The starting design was a 125-residue nanobody that sat against a response regulator receiver protein from Parvarchaeum, holding it through the CDR2 and CDR3 loops. All structures and binding outcomes here were computed, not measured.

Target sequence: MRNTDITAEPGKEFVFRLKDGKEVGRAGTLNGFESLIRTLPSDSLEFHNNGKHFSAWLRYLKQDKIANAFDRIDSKGELLRKDLLNAIKLNKL

Starting nanobody, numbered sequentially along the chain: QVQLQESGGGTVQPGGSLKLSCSAAPERISSFGAMGWFRQAPGQEREFVAGIFFFPEIIYYADSVKGRFTISRDNAMNAVYLQMNSVKAEDTAVYYCAAKRSRRGGLRPEDFDYWGQGTQVTVSS

Predicted structure:
Amino acid sequence: MRNTDITAEPGKEFVFRLKDGKEVGRAGTLNGFESLIRTLPSDSLEFHNNGKHFSAWLRYLKQDKIANAFDRIDSKGELLRKDLLNAIKLNKL
Amino acid sequence: QVQLQESGGGTVQPGGSLKLSCSAAPERISSFGAMGWFRQAPGQEREFVAGIFFFPEIIYYADSVKGRFTISRDNAMNAVYLQMNSVKAEDTAVYYCAAKRSRRGGLRPEDFDYWGQGTQVTVSS
């Protein structure tokens, strides 16, 4: 695959939220998604990982390997951030 | 011409249950970013009760209803529901169904584009 950023259709971006629904970021591309995972509050990452929201969106993008890796991650806090970023890095095409 | 129609309102005893329905037409509910339930008691502002984002599916509840109310959807019936259990006097209100195009933003009333006319729920002691 070429080194082109995988891009969601307009209106299909991932919207990062806190558990109270507040939007804290959004990503329309896989690289943007990775960048926000690096910087957003770990509470947002925990909320979305616990709900399998990340893996559902990744499968929409046809990123099944990353999504399957995310499904196996159950860590918390800053370890969760590291595990998610590693899963992206190791399974990115 | 999106239309949202609530049904299922009525009178219920404290501790009882009631199920509200919201049907949408002519669009499929999957074409919206989110739908939700709001309520308004006399002399109060409209407040959020429960909401559902459809892609990916994310469900939210107001703290006052967590553990008692459940939002769900039925794509075949093109509807969302609010199951109200263990109702209290403070749940007495007009309940409104709402929908929004965008998955962006939150679940505040100003975030929603379409509203039903409301259905009265009265919890009588």
């Amino acid at each position: 695959m070429r080194n082109t950023d995988i891009t969601a259709e307009p209106g299909k971006e991932f919207v990062f939220r806190l558990k109270d629904g507040k939007e804290v970021g959004r990503a329309g591309t896989l690289n943007g998604f990775e960048s926000l995972i690096r910087t957003l509050p770990s509470d947002s990452l925990e909320f979305h990982n616990n709900g399998k929201h990340f893996s559902a969106w990744l499968r929409y993008l046809k990123q099944d390997k990353i999504a399957n890796a995310f499904d196996r991650i159950d860590s918390k806090g800053e370890l969760l951030r590291k595990d998610l970023l590693n899963a992206i890095k190791l399974n990115k095409l | 011409q999106v239309q949202l129609q609530e049904s299922g309102g009525g009178t219920v005893q404290p501790g009882g249950s009631l199920k509200l329905s919201c049907s949408a037409a002519p669009e499929r509910i999957s074409s919206f970013g989110a739908m939700g339930w709001f309520r308004q008691a006399p002399g109060q502002e409209r407040e959020f009760v429960a909401g559902i984002f459809f892609f990916p599916e994310i469900i939210y509840y107001a703290d006052s209803v967590k553990g008692r109310f459940t939002i769900s959807r039925d794509n075949a019936m093109n509807a969302v529901y609010l199951q109200m259990n263990s109702v209290k006097a403070e749940d007495t209100a007009v309940y409104y169904c709402a929908a929004k195009r965008s998955r962006r933003g939150g679940l505040r009333p100003e975030d929603f584009d379409y509203w039903g006319q409301g259905t009265q729920v009265t919890v009588s002691s």

In CDR2, the binder's F53 lay against target R17, F55 against target K12 and Y60, P56 against target F14 and H53, and I58 against target F47 and H53. The binder's own Y60 rested among target R17, K19, D20, G21 and F47, hydrogen bonding to the backbone of target L18. In CDR3, the backbones of R103 and G105 bonded to target R17, while R104 lay near the like-charged target R26.

The first mutant, I to N at position 58 with G to E at position 106, likely lost to the starting design on binding. It could not be placed reliably on the target. Losing a hydrophobic contact with target F47 may have mattered, as may crowding near target R17 and G21, which the glycine had only grazed.

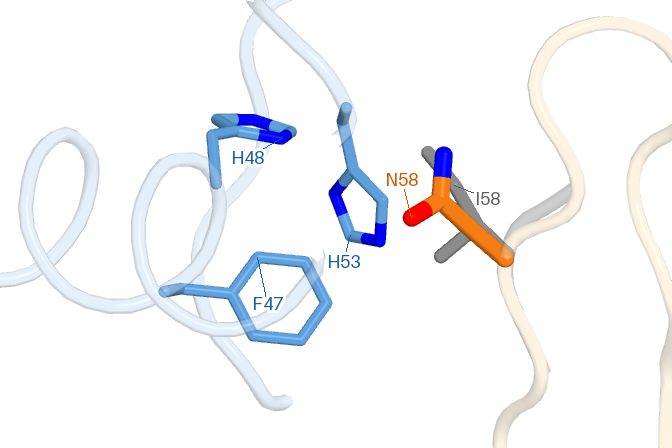
I to N at position 58, overlaid on the earlier pose by target F47, H48 and H53, with the old side chain gray, the new orange and target residues blue. Throughout, dashed lines are the polar contacts of just the one model drawn; some don't hold up in repeat predictions, and the text doesn't count them.

Carrying P to H at position 56, I to Q at position 58 and Y to H at position 60, the binder was predicted to attach far less firmly. No dependable pose emerged. Three residues covering target F14, F47 and H53 had become more polar together, so none could be blamed alone.

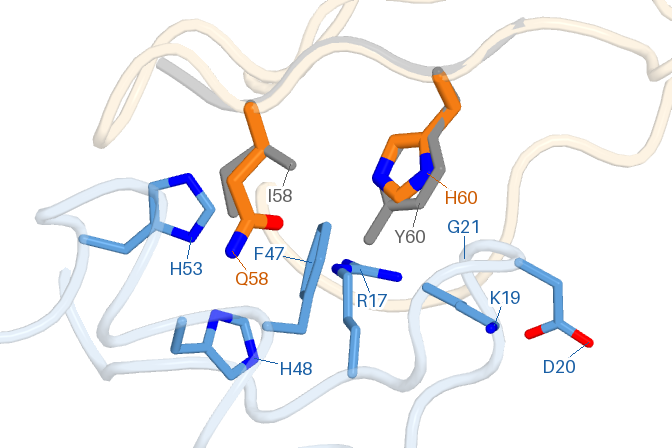
Y to H at position 60 and I to Q at position 58, overlaid on the earlier pose by target R17, F47 and H53.

P to D at position 56 was, by prediction, a strongly affinity-reducing change. Its placement was uncertain, but aspartate probably suited the rings of target F14 and H53 poorly, and it lacked proline's ability to stiffen the loop.

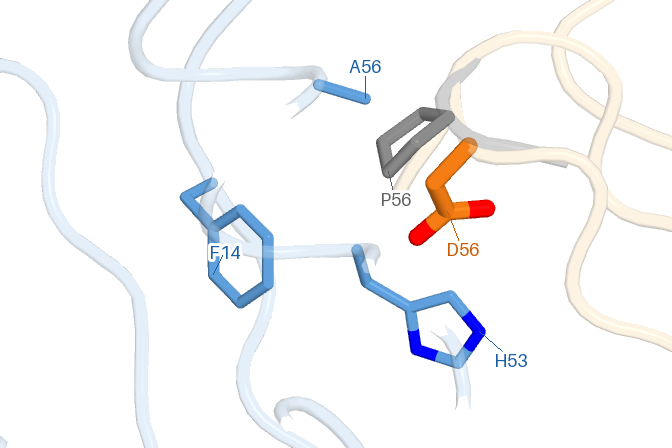
P to D at position 56, overlaid on the earlier pose by target F14, H53 and A56.

Following E to G at position 57, R to N at position 103 and G to S at position 106, computed affinity turned out higher, making this mutant the current lead. Residue 103 gave up target G11 and K12 but kept its backbone bond to target R17, and binder R104 gained a salt bridge with target E23. Residues 57 and 106 still only brushed the surface, and no single change could be credited.

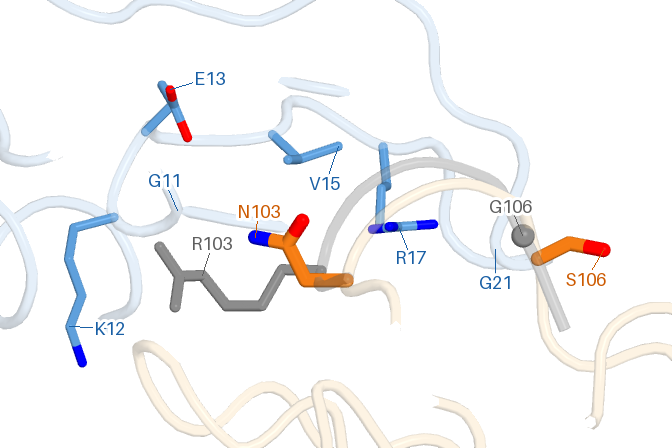
R to N at position 103 and G to S at position 106, near target K12, R17 and G21.

With F to L at position 53 and F to E at position 55, the binder was expected to bind far more weakly than the current lead. No trustworthy pose was found. The rings had covered target R17, K12, W57 and Y60, and a smaller leucine and a charged glutamate presumably could not replace their broad faces.

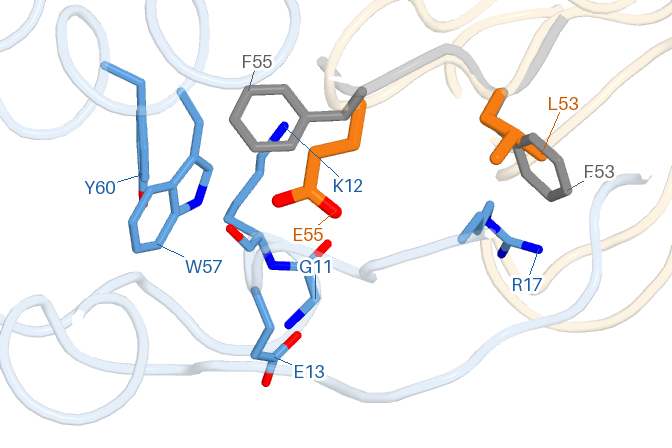
F to L at position 53 and F to E at position 55, overlaid on the earlier pose by target R17, W57 and Y60.

Applied together, F to A at position 53 and G to F at position 57 were predicted to be detrimental to binding. Alanine no longer reached target R17, and the new ring merely skimmed target H53. Binder N103 gained contacts with target E13 and V15, but the bond to target L18 and the salt bridge to target E23 disappeared.

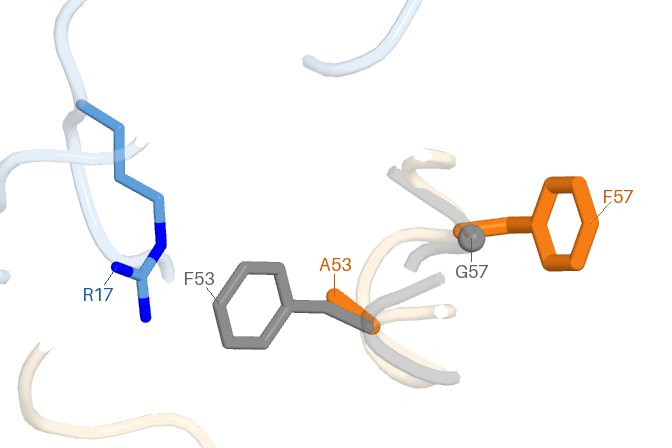
F to A at position 53 and G to F at position 57, with target R17.

Against the current lead, I to Q at position 58 likely lost on binding. Glutamine kept target H53 and bonded to the backbone of target V15, but left target F47, while binder Y60 lost its bond to target L18. The new hydrogen bond apparently did not repay the lost hydrophobic packing.

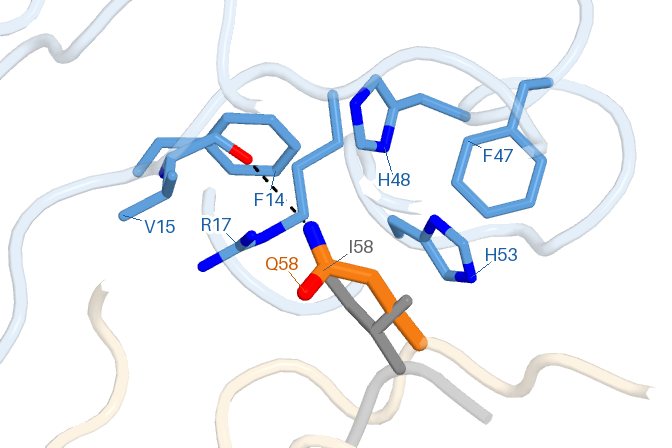
I to Q at position 58, beside target V15, F47 and H53.

Carrying I to T at position 58 and R to W at position 104, the binder was modelled as attaching far less firmly. Its pose was unresolved. Threonine offered target F47 less nonpolar surface, and tryptophan could not form a salt bridge with target E23; either might have contributed.

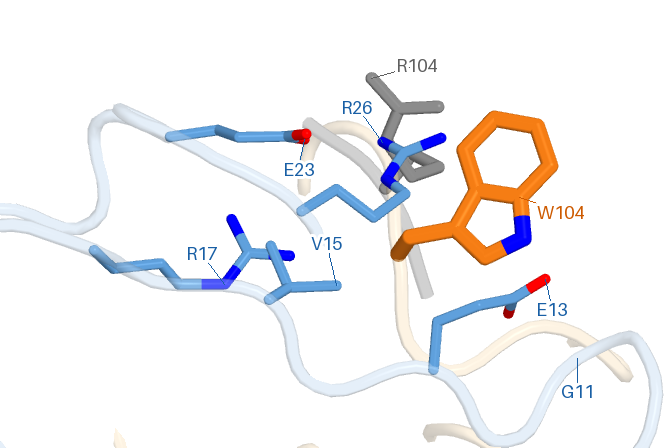
R to W at position 104, near target R17, E23 and R26.

G to R at position 57 with Y to R at position 60 was predicted to reduce affinity. Binder R57 hardly met the target. Binder R60 bonded to the backbone of target D20 but abandoned the tyrosine's packing against target R17, K19 and F47, suggesting that this site preferred a ring. The salt bridge to target E23 also went.

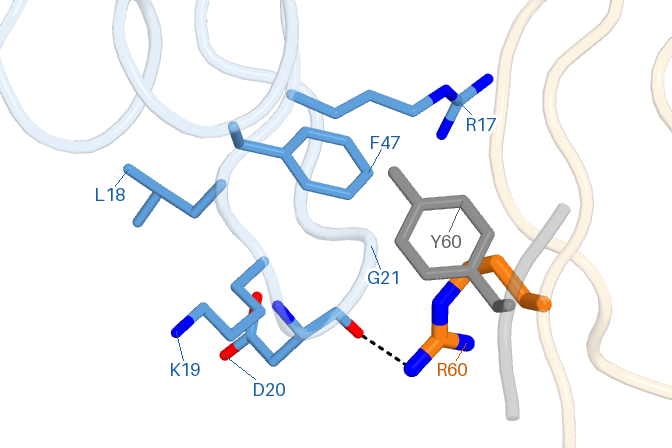
Y to R at position 60, among target R17, D20, G21 and F47.

After Y to F at position 60 and E to S at position 110, predicted affinity came out higher, and both changes entered the current lead. Phenylalanine kept all the ring's packing without the bond to target L18, so the hydroxyl seemed dispensable. Residue 110 made no lasting contact before or after. Elsewhere, binder P56 reached target A56, and binder N103 bonded to the backbone of target G11.

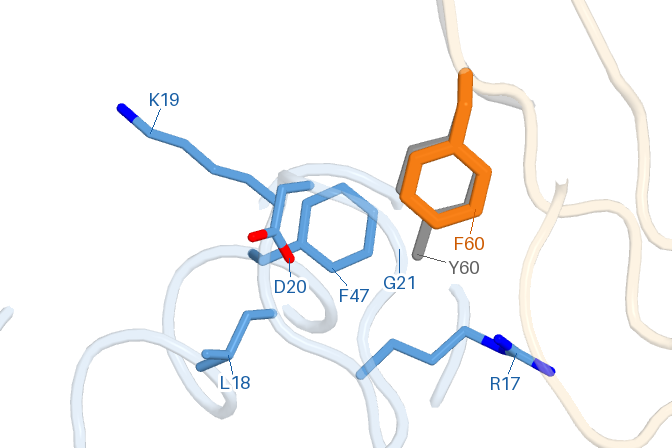
Y to F at position 60, among target R17, L18, G21 and F47.

The mutant with G to A at position 33 was expected to bind more tightly, and it became the current lead. Neither residue at this CDR1 position held the target, so direct contact did not explain the gain; alanine may have steadied the neighbouring loops. Binder N103 traded its bond with target G11 for one with target R26, binder S106 bonded to the backbone of target G21, and binder R104 released target E23.

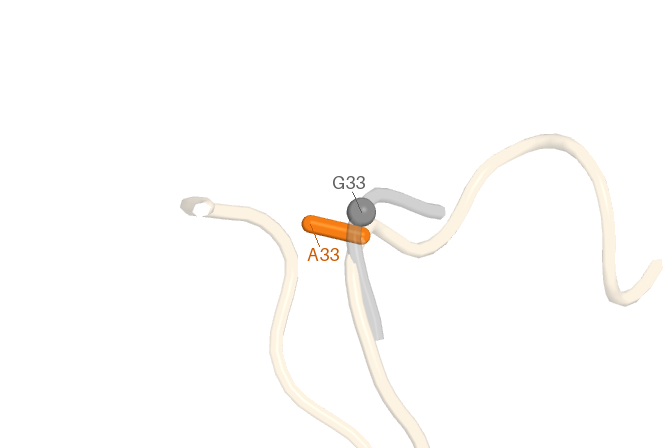
G to A at position 33, with no target residue close enough to draw.

K to R at position 100 with N to T at position 103 was predicted to benefit binding, and both were carried forward. Threonine preserved the bonds to target R17 and R26. Binder R100 approached target R17, a meeting of like charges that hardly explained the gain. CDR3 may instead have settled better, since its S106 added a bond to the backbone of target K22 and its L107 met target G21, although binder F60 left target D20.

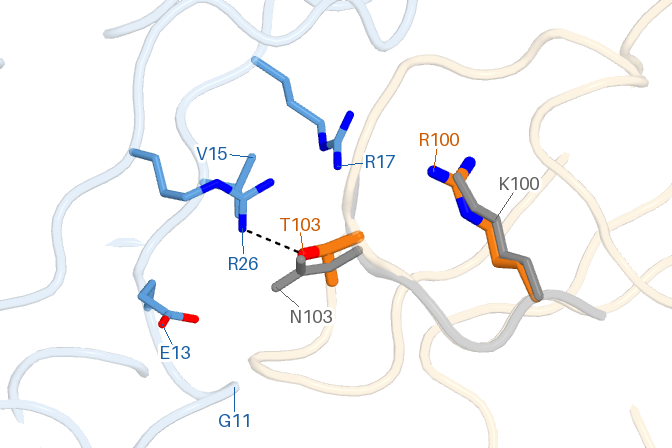
N to T at position 103 and K to R at position 100, near target V15, R17 and R26.

Against the current lead, F to V at position 60, T to Q at position 103 and S to W at position 106 likely lost heavily on binding. Valine fell out of contact, and the hydrogen bonds from residues 103 and 106 vanished. Tryptophan took over target R17, G21 and F47, but binder F53 lost target R17 and binder I58 lost target F47, perhaps displaced by its bulk.

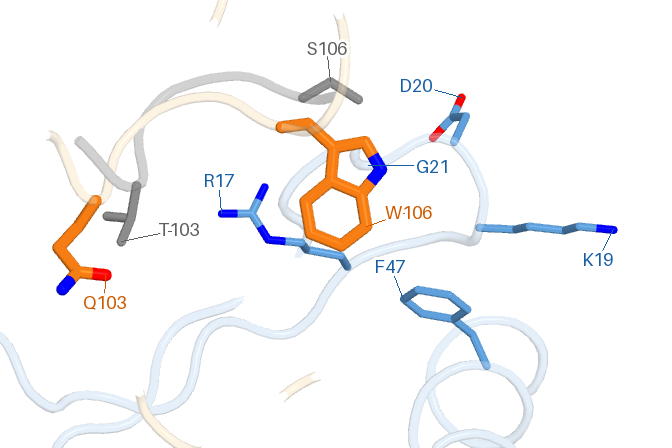
S to W at position 106 and T to Q at position 103, with the old binder overlaid on the new pose by target R17, G21 and F47.

Carrying G to E at position 57 and F to Y at position 60, both returns to starting residues, the binder was predicted to attach far less firmly. Each position kept its contacts, and only binder S106's bond to target K22 was lost. The contacts explained little of so large a drop.

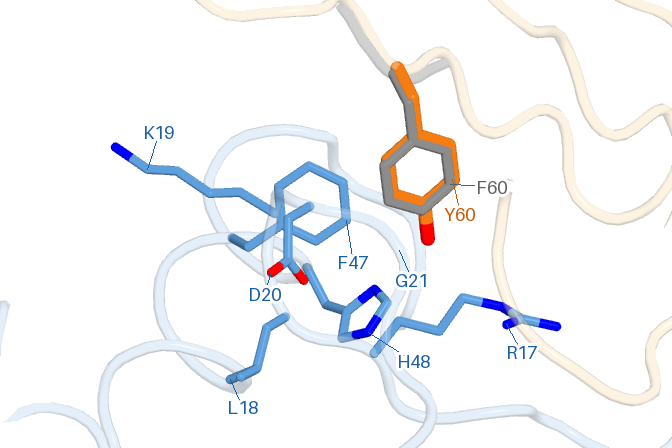
F to Y at position 60, among target R17, K19, G21 and F47.

G to R at position 57 with I to E at position 58 was computed to be affinity-reducing. Arginine again only grazed target H53. Glutamate kept that histidine but lost target F47, as glutamine had, suggesting that the target ring needed a nonpolar partner.

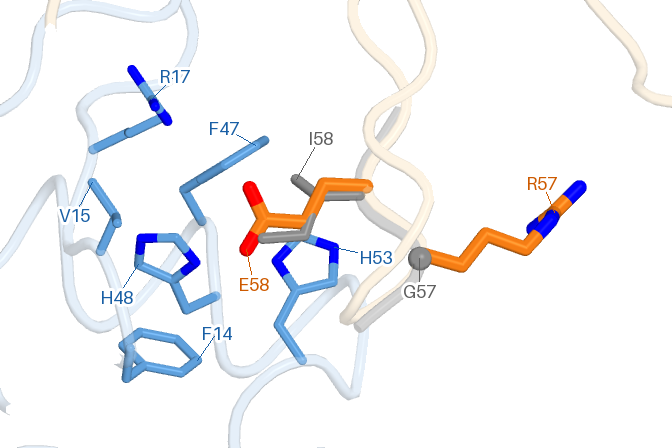
I to E at position 58 and G to R at position 57, near target F47 and H53.

Following F to Y at position 55 and F to V at position 60, modelled affinity turned out far lower. Tyrosine retained target K12 and Y60 but lost target W57. Valine touched only target D20, apparently too small to span the ring's site, and binder S106 lost its bond to target G21.

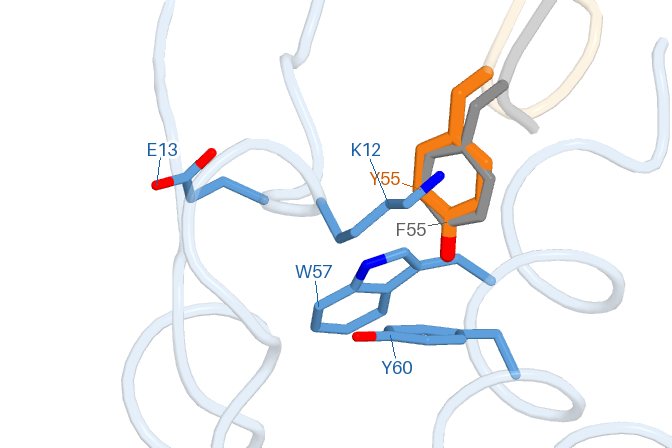
F to Y at position 55, beside target K12, W57 and Y60.

The mutant with I to Y at position 58 and T to N at position 103 was expected to bind far more weakly. Tyrosine reached target F14, V15, R17 and H48, yet lost target F47. Asparagine kept the bonds to target R17 and R26, while binder S106 lost both of its own. As earlier leads had tolerated asparagine, the bulky tyrosine was the likelier cause, though it was not tested alone.

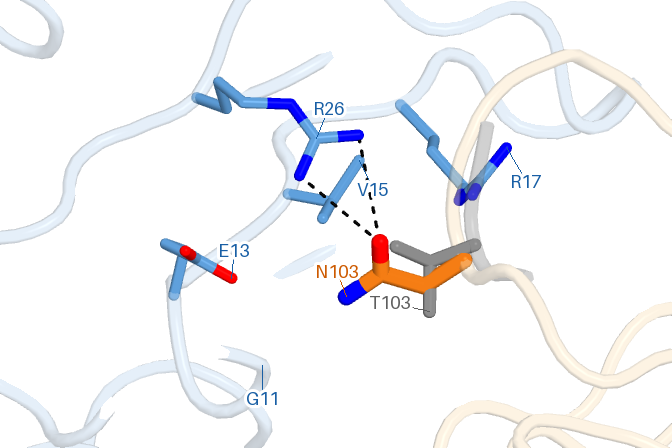
T to N at position 103, near target V15, R17 and R26.

The best design overall was the lead that acquired R100 and T103, which also carried A33, G57, F60, S106 and S110. It was predicted to bind far better than the start, with a confidently modelled interface.

Final sequence: QVQLQESGGGTVQPGGSLKLSCSAAPERISSFAAMGWFRQAPGQEREFVAGIFFFPGIIFYADSVKGRFTISRDNAMNAVYLQMNSVKAEDTAVYYCAARRSTRGSLRPSDFDYWGQGTQVTVSS

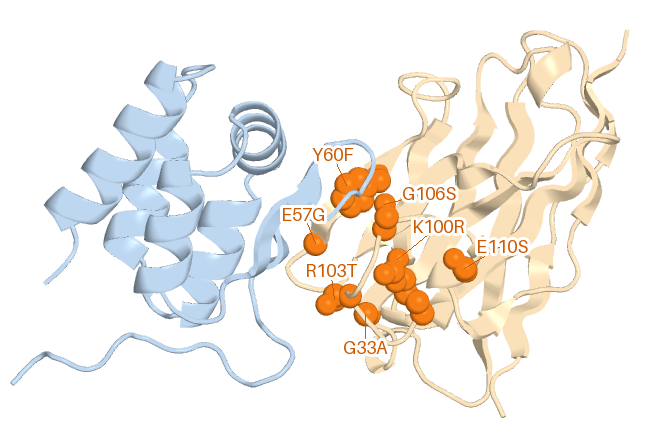
The final complex, with the target pale blue, the binder pale orange and side chains differing from the start as orange spheres.

For this target, the predictions favored a hydrophobic, closely fitted CDR2: F53 on target R17, F55 on target K12, W57 and Y60, P56 on target A56 and W57, I58 on target F47 and H53, and F60 spanning target R17, K19, G21 and F47. In CDR3 they favored small residues making hydrogen bonds, with T103 and G105 holding target R17 through their backbones, T103 reaching target R26, and S106 bonding to the backbone of target G21 and K22. Alanine at binder position 33 seemed to help indirectly, and no mutant replacing the binder's G57 came out ahead.

The predictions disfavored polar or charged replacements in the CDR2 patch, loss of its rings, and bulky residues at positions 58, 104 and 106, although much of that evidence came from combined changes. Extra contacts did not rescue predicted binding in any mutant that gave up packing against target F47.